How does a small helical protein grip a surface where charged groups, greasy side chains and exposed backbone lie side by side? It must cover the nonpolar patches while finding partners for the polar groups it takes away from water. Here that surface belongs to a DUF1697 domain-containing protein from Paludibacter.

The target sequence is: MAIYLSLLRGINISGHKKIKMSDLKALYESLGFGQVTTYIQSGNVLFSAQTNETDNILSLRISKAIEDRFGFDVPVVIRTQEEMQKIVAQNPFSEEAEATPDKLVVMFLGSIPDAATLAKVQTKIDDNSRFAFIGKTLYFFYPDGYGQTKWHSNFFEKQLRTTVTARNWATTCKLAGMAADLK

The starting minibinder, 65 residues long, is: METKYKKAMKMLFEAELIDPFMDVYEDVVEKNGGKPTDKVIEEALNELKENNDDFAKVLKAFKKQ

Backbone model:
């Protein structure tokens, strides 16, 4: 039995892809997942499962179920409870996270970007933004706050050609803690 | 001196609304040529305020500065 976090990309935005969290929870329960817990309206779903599926296959099965139930395509990114602990522990902006957590965003990637693609992306970010790629995680620190930036999930999806879904640092820490509290 | 942008982001953070704001803001800024202006922030907050009254509070505070 393992604990998973699924991160949905782009639900409940601008009147599009509306999903009630109670309906989302019921869908996950209908898939045979246990301990299903949602957090806020951004599609953060914790669950337990005993499965041989890879994270990629599991994400596609959930995305298909969402499309079948709600009628629209929602990309899904999967992390294990253990991966969430590492994501929090490996934060290269720990001082900034303590001082100004509202300026730190974690972007969860669908795949590991290759080195040439990362190098190209790094040359395009030409302001005082600070960021680091670690595996499938992008940590982005916005010195002037999120509302003063061009560097959003949609930019990184285009550059990296994979799903990118963002959560602020406080949400990331909360989800990691909630995952640790499940058995 | 804290800018109105930093103040608005703090308000959203304290209300646990940063993530919903990020999801809408990226689409609005792209539609406006990728330029993060006051108009873009106001437009994103206007789209979100019907979902949660706290966005209306942030929008009101942002427009008064």
């Amino acid at each position: 039995m393992a604990i998973y976090l699924s991160l949905l990309r782009g639900i409940n935005i601008s009147g599009h892809k509306k999903i009630k969290m109670s309906d989302l929870k019921a869908l996950y329960e209908s898939l045979g997942f246990g301990q299903v817990t949602t957090y806020i309206q951004s599609g953060n779903v914790l669950f337990s499962a005993q499965t041989n599926e890879t994270d990629n296959i599991l994400s596609l099965r959930i995305s298909k179920a969402i499309e079948d139930r709600f009628g629209f395509d929602v990309p899904v990114v999967i992390r294990t409870q253990e991966e969430m602990q590492k994501i929090v522990a490996q934060n290269p902006f720990s001082e900034e996270a303590e001082a100004t957590p509202d300026k730190l965003v974690v972007m969860f990637l669908g795949s590991i970007p290759d080195a040439a693609t990362l190098a190209k992306v790094q040359t395009k970010i030409d302001d005082n933004s600070r960021f680091a790629f670690i595996g499938k995680t992008l940590y982005f620190f916005y010195p002037d706050g999120y509302g003063q930036t061009k560097w959003h999930s949609n930019f990184f999806e285009k550059q990296l050609r994979t799903t990118v879904t963002a959560r602020n640092w406080a949400t990331t820490c909360k989800l990691a803690g909630m995952a640790a509290d499940l058995k | 001196m804290e800018t109105k942008y930093k103040k608005a982001m703090k308000m959203l953070f304290e209300a646990e609304l940063i993530d919903p704001f990020m999801d809408v803001y990226e689409d609005v800024v792209e539609k406006n040529g990728g330029k993060p202006t006051d108009k873009v922030i106001e437009e994103a907050l206007n789209e979100l305020k019907e979902n949660n009254d706290d966005f209306a509070k942030v929008l009101k505070a942002f427009k008064k500065q």

Every structure here, and every gain, loss or tie, is a computational estimate rather than a measurement. Each mutant is made from the incumbent, the best binder so far, and compared with it.

What do Phe13 to Tyr, Val24 to Leu and Pro36 to Tyr do to target engagement? They are predicted to weaken it greatly. In the incumbent, Phe13 in the first helix rests on target Pro101, Asp102 and Ala170, Val24 in the second helix meets target Ile13, and Pro36 in a loop lies against target Gln148 and Thr149. All three replacements add bulk, which may crowd the interface, but the mutant has no reliable pose to show where.

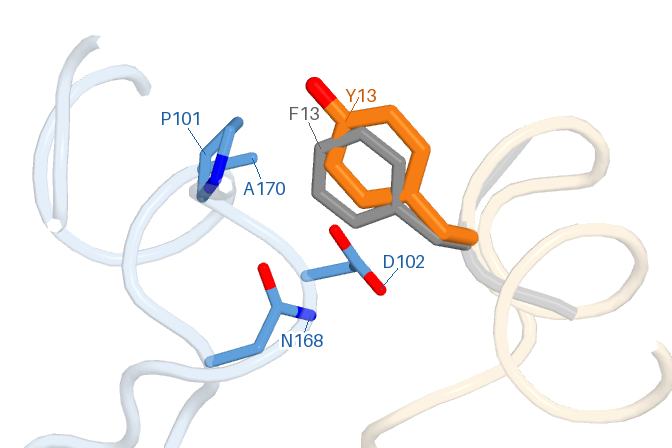
Phe13 to Tyr is laid onto the earlier pose near target Pro101, Asp102 and Ala170, with the old side chain gray, the new one orange and target residues blue. The close-ups each come from a single predicted structure, whose polar contacts are dashed; the description keeps to bonds found in a majority of the models.

Does the mutant with Lys10 to Arg, Asp19 to Leu and Glu30 to Asp gain or lose affinity? It is predicted to lose a great deal. Lys10 only grazes target Asp102, but Asp19 hydrogen-bonds to target Asn168 and Thr171, which a leucine side chain cannot do. Glu30 bonds to target Asn154 and forms a salt bridge with target Lys158, and the shorter aspartate may not reach. With no dependable pose, these explanations remain inferences.

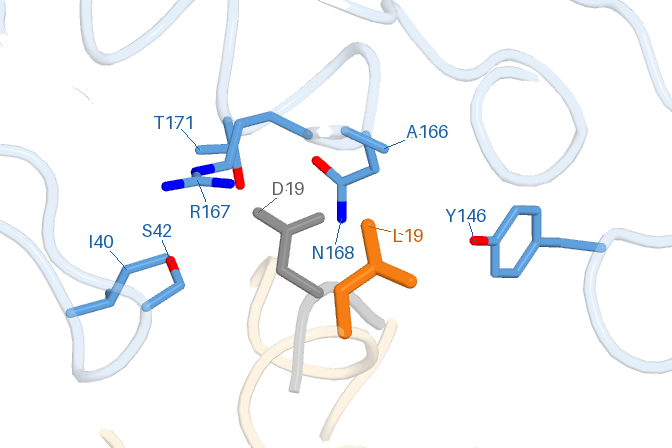
Asp19 to Leu is shown near target Arg167, Asn168 and Thr171.

Can you tell whether Phe13 to Tyr with Asp23 to Glu improves or worsens binding? Neither; the prediction is about level, and the incumbent stays. Tyr13 keeps the phenylalanine's neighbours. Glu23, in the second helix, still touches target Ile13 and adds a salt bridge to target Arg9, while binder Phe21 loses contact with target Tyr146. Since Tyr13 is tolerated here, suspicion for the first mutant shifts toward Leu24 or Tyr36.

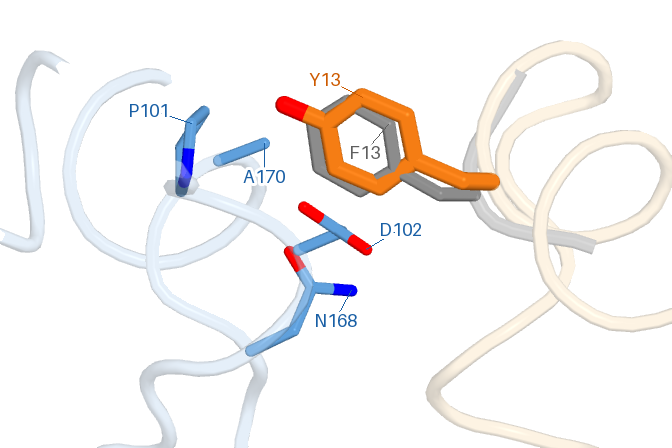
Phe13 to Tyr is shown beside target Pro101, Asp102 and Ala170.

What verdict would you give Asp23 to Met, Gly34 to Ala and Glu47 to Lys? Very unfavourable; predicted binding falls sharply, and no clear pose emerges. Methionine removes a negative charge beside target Ile13. Alanine restricts a loop glycine that skims target Lys150. Lysine reverses the charge of Glu47, which hydrogen-bonds from the third helix to target Ser14. Losing two acids may be costly against a site with several basic residues.

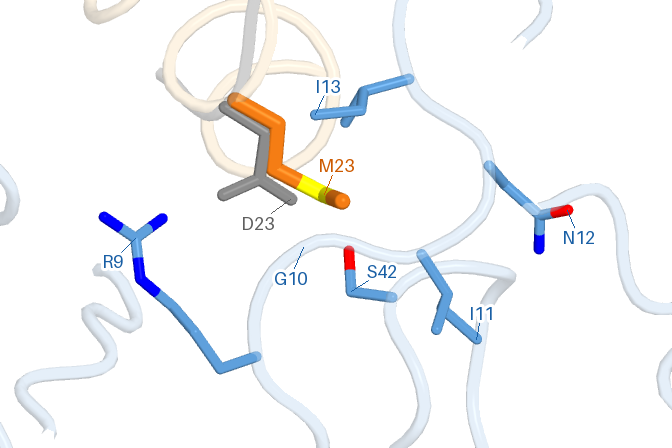
Asp23 to Met is laid onto the earlier pose near target Arg9, Ile13 and Ser42.

What consequence do you expect from Glu26 to Gln with Ile41 to Asp? Probably far weaker engagement. Glu26 forms a salt bridge with target Arg9 and hydrogen-bonds to the backbone of target Ser153 and Asn154. Glutamine has the same reach but no charge to pair with arginine. Aspartate, meanwhile, puts a charge where Ile41 of the third helix brushes target Gly147 and Gln148. Either could explain why the mutant finds no convincing pose.

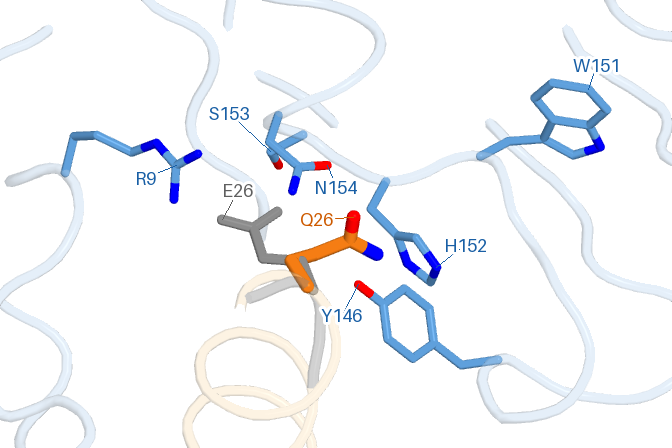
Glu26 to Gln is laid onto the earlier pose near target Arg9, Ser153 and Asn154.

Is affinity gained or lost with Lys10 to Tyr, Gly34 to Leu and Glu47 to Leu? It is lost, by a wide predicted margin, and the pose becomes uncertain. Lys10 and Gly34 hardly meet the target, so their contacts explain little, although replacing a loop glycine can strain the binder itself. Leu47 cannot supply the side-chain hydrogen bond to target Ser14.

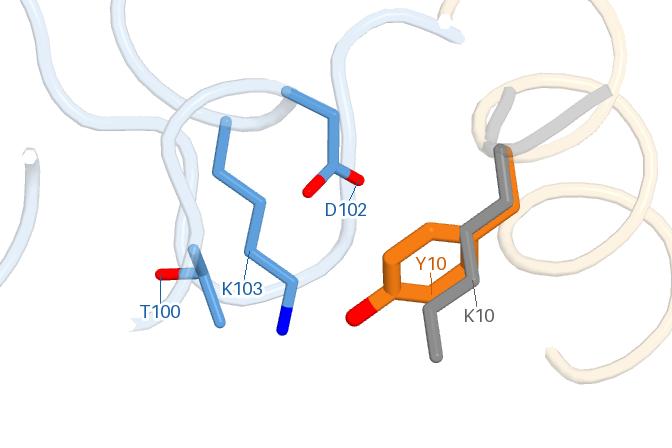
Lys10 to Tyr is laid onto the earlier pose near target Thr100, Asp102 and Lys103.

Does Phe13 to His with Asp19 to Gln improve or worsen binding? It improves predicted binding, and this mutant becomes the incumbent. His13 stays against target Pro101 and Asp102 but leaves Ala170. Gln19 gives up the bonds to the side chains of target Asn168 and Thr171, bonds to the backbone of both Ala166 and Asn168, and reaches target Ile40. An amide can both donate and accept hydrogen bonds, which plausibly suits this exposed strand.

Elsewhere, binder Lys6 gains a salt bridge to target Asp144, binder Ile18 and Met22 add packing, and binder Asp23 and Tyr25 lose some. The credit belongs to the two substitutions jointly.

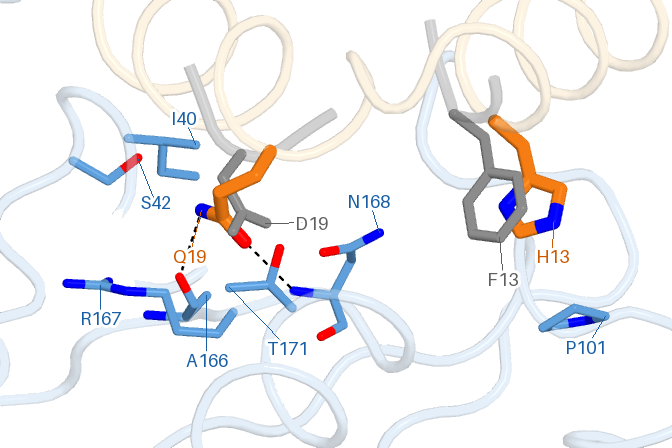
Asp19 to Gln and Phe13 to His are shown with target Ile40, Pro101, Ala166 and Asn168.

How would you judge Gln19 to Glu with Glu30 to Arg? Strongly unfavourable; predicted binding drops, with no trustworthy pose. Glutamate keeps the shape of Gln19 but loses its donor group, which may matter against the target's backbone. Arg30 puts a positive charge where the incumbent pairs with target Lys158, so repulsion is another plausible cause.

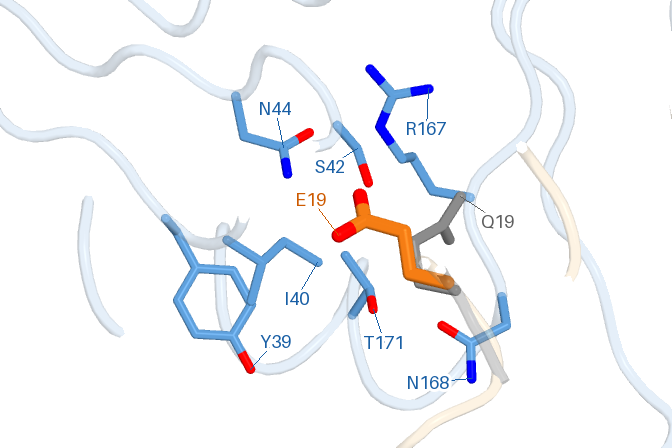
Gln19 to Glu is laid onto the earlier pose near target Ile40, Arg167 and Asn168.

What happens to engagement with Glu26 to Thr and Lys31 to His? It probably becomes much weaker. Lys31 makes only glancing contact with target His16, whereas Glu26 holds target Arg9 and Ser153. Threonine is short and neutral, and the mutant does not settle into a pose. Like the earlier Gln26 mutant, it suggests that the charge matters, though both carry a second substitution.

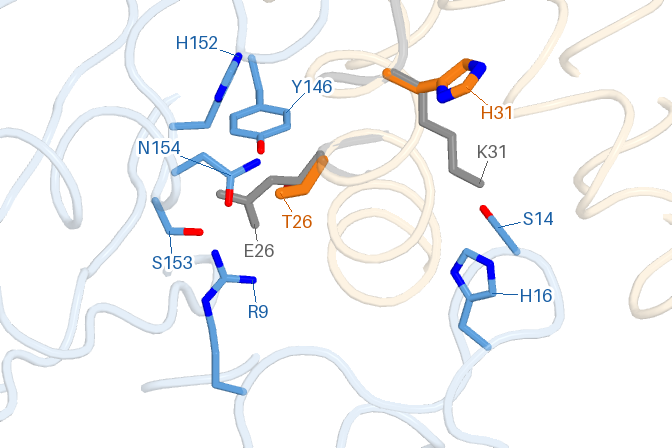
Glu26 to Thr and Lys31 to His are laid onto the earlier pose near target Arg9, His16 and Ser153.

Would Val24 to His, Glu30 to Gln and Ile41 to Asn gain or lose affinity? The predicted loss is large. His24 acquires a hydrogen bond to target Ser14, and Asn41 trades packing on target Gly147 for a bond to its backbone. However, Gln30 loses the salt bridge to target Lys158, and binder Lys6 loses its bridge to target Asp144. New hydrogen bonds need not pay for what is lost, since polar groups must shed water to form them.

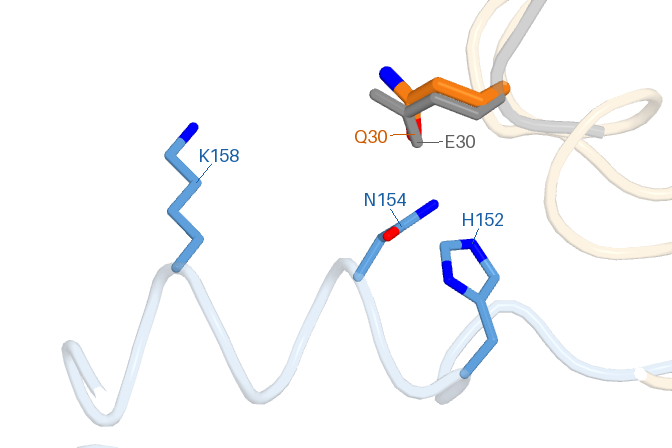
Glu30 to Gln is shown near target His152, Asn154 and Lys158.

Do Gln19 to His and Glu47 to Arg help or hurt binding? They hurt it severely in the prediction, leaving no credible pose. A rigid histidine ring may be unable to copy the backbone bonds that Gln19 makes to target Ala166 and Asn168. Arginine replaces the acid that bonds to target Ser14, as lysine and leucine do in earlier losing mutants.

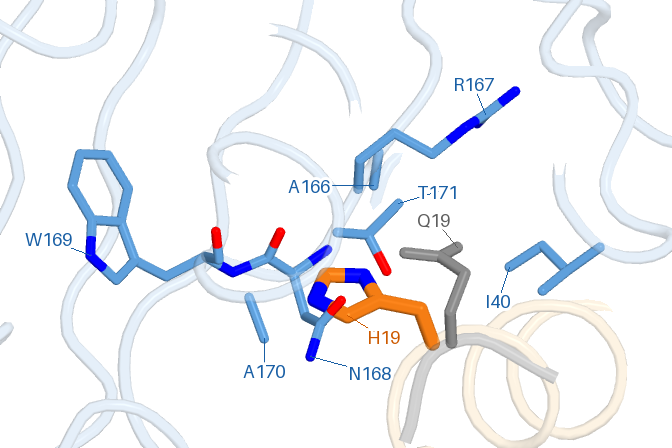
Gln19 to His is laid onto the earlier pose near target Ala166, Arg167 and Asn168.

What is your verdict on Met9 to Leu, Ile18 to Val and Lys31 to Ile? Unfavourable; computed binding goes far down. Met9 in the first helix lies on target Tyr146 and Gly147, but the branched Leu9 touches target Asp102 instead. The smaller Val18 keeps target Asn168 and loses Asp102, while Ile31 has no lasting contact. Binder Tyr5 and Glu26 gain contacts, and binder Lys6 and Met22 lose some. Even conservative hydrophobic swaps seem able to upset the fit.

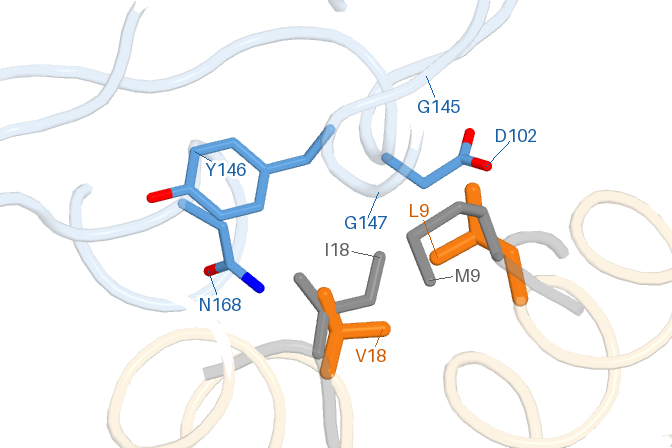
Met9 to Leu and Ile18 to Val are shown with target Asp102, Tyr146, Gly147 and Asn168.

What would you predict for Asp23 to Glu with Asp27 to His? Probably no real change in engagement, so the incumbent stays. Glu23 keeps the hydrogen bond that Asp23 now makes to target Ser42 and adds packing on it and on target Ile13. His27, one helical turn along, extends its position's contact from target Ile13 to Ser14. Binder Phe21 settles onto target Gly147 and binder Glu30 leaves target Asn154, with no clear net benefit.

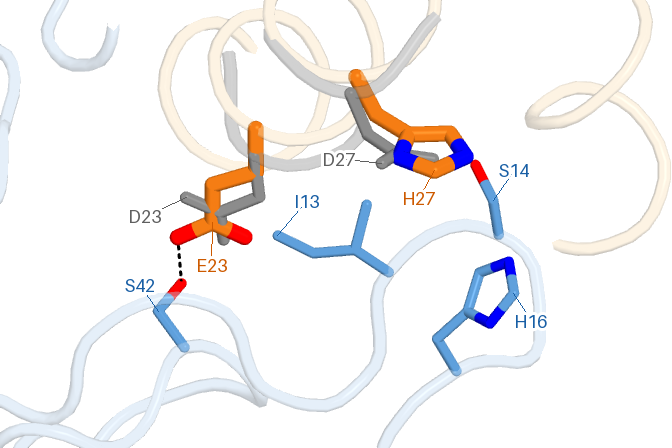
Asp23 to Glu and Asp27 to His are shown with target Ile13, Ser14, His16 and Ser42.

Does the mutant with Phe21 to His and Pro36 to Ala gain or lose affinity? It loses heavily in the prediction, and its pose is unresolved. Histidine is more polar than Phe21, which lightly touches target Tyr146 and Gly147. Alanine removes the ring that Pro36 lays against target Gln148, Thr149 and Lys150. Both larger and smaller replacements for this proline appear in losing mutants, so its shape or rigidity may matter.

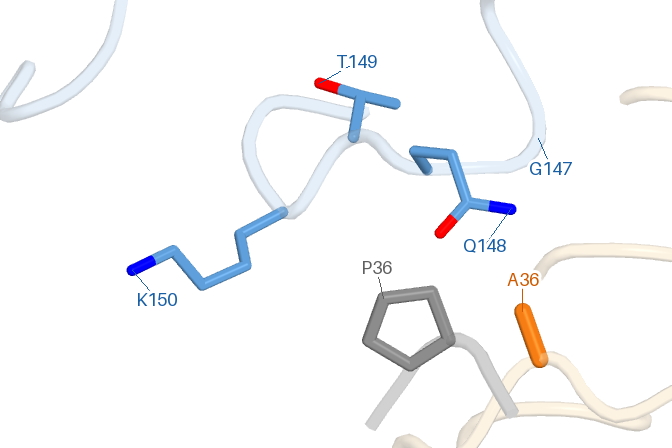
Pro36 to Ala is shown beside target Gln148, Thr149 and Lys150.

Can you tell whether Lys6 to Gln, Asp23 to Glu and Asp27 to Tyr improve or worsen binding? They improve predicted binding, and all three are kept. Lys6 pairs with target Asp144 but also sits near the like charge of target Lys103. Gln6 gives up the salt bridge, avoids that repulsion and bonds to the backbone of target Pro143. Glu23 again meets target Ile13 and Ser42, while Tyr27 spreads over target Ile13, Ser14 and His16, hydrogen-bonding to the histidine.

The gain comes even though binder Glu26 loses some backbone bonds and binder Met22 leaves target Arg167. Because Glu23 also appears in two neutral mutants, Gln6, Tyr27 or both are the likelier source.

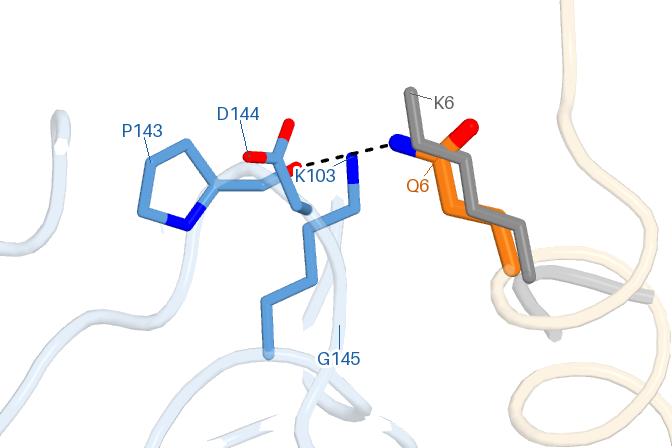
Lys6 to Gln is shown with target Lys103, Pro143 and Asp144.

This mutant is the best overall. It carries Gln6, His13, Gln19, Glu23 and Tyr27, has a confidently modelled interface, and is predicted to bind far better than the starting design.

Its sequence is: METKYQKAMKMLHEAELIQPFMEVYEYVVEKNGGKPTDKVIEEALNELKENNDDFAKVLKAFKKQ

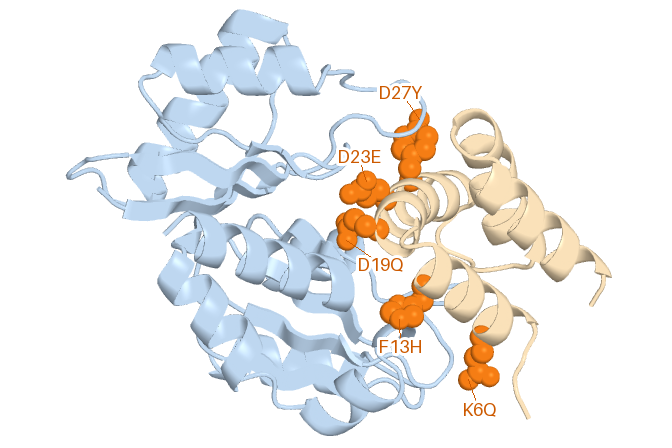
The final complex is shown with the target pale blue, the binder pale orange and the side chains that differ from the start as orange spheres.

So what does this target want? The predictions favour a binder whose second helix carries most of the interface, with Glu26 and Glu30 pairing with target Arg9 and Lys158, and Gln19 bonding to the backbone of target Ala166 and Asn168. They favour nonpolar cover from binder Met9, Phe21, Met22 and Tyr25 around target Tyr146, with Ile18 against target Asn168 and Pro36 against the Gln148 to Lys150 loop. At the edges, the preferred binder places a neutral amide at position 6, histidine at 13, acids at 23 and 47 near target Ser42 and Ser14, and tyrosine at 27 beside target His16.

The predictions discourage shortening, neutralising or reversing the glutamates at binder positions 26, 30 and 47. They also discourage leucine, glutamate or histidine at 19, polar residues at 41, and replacement of the loop's Gly34 or Pro36. Since every mutant combines substitutions, these preferences are firmer as a pattern than at any single position.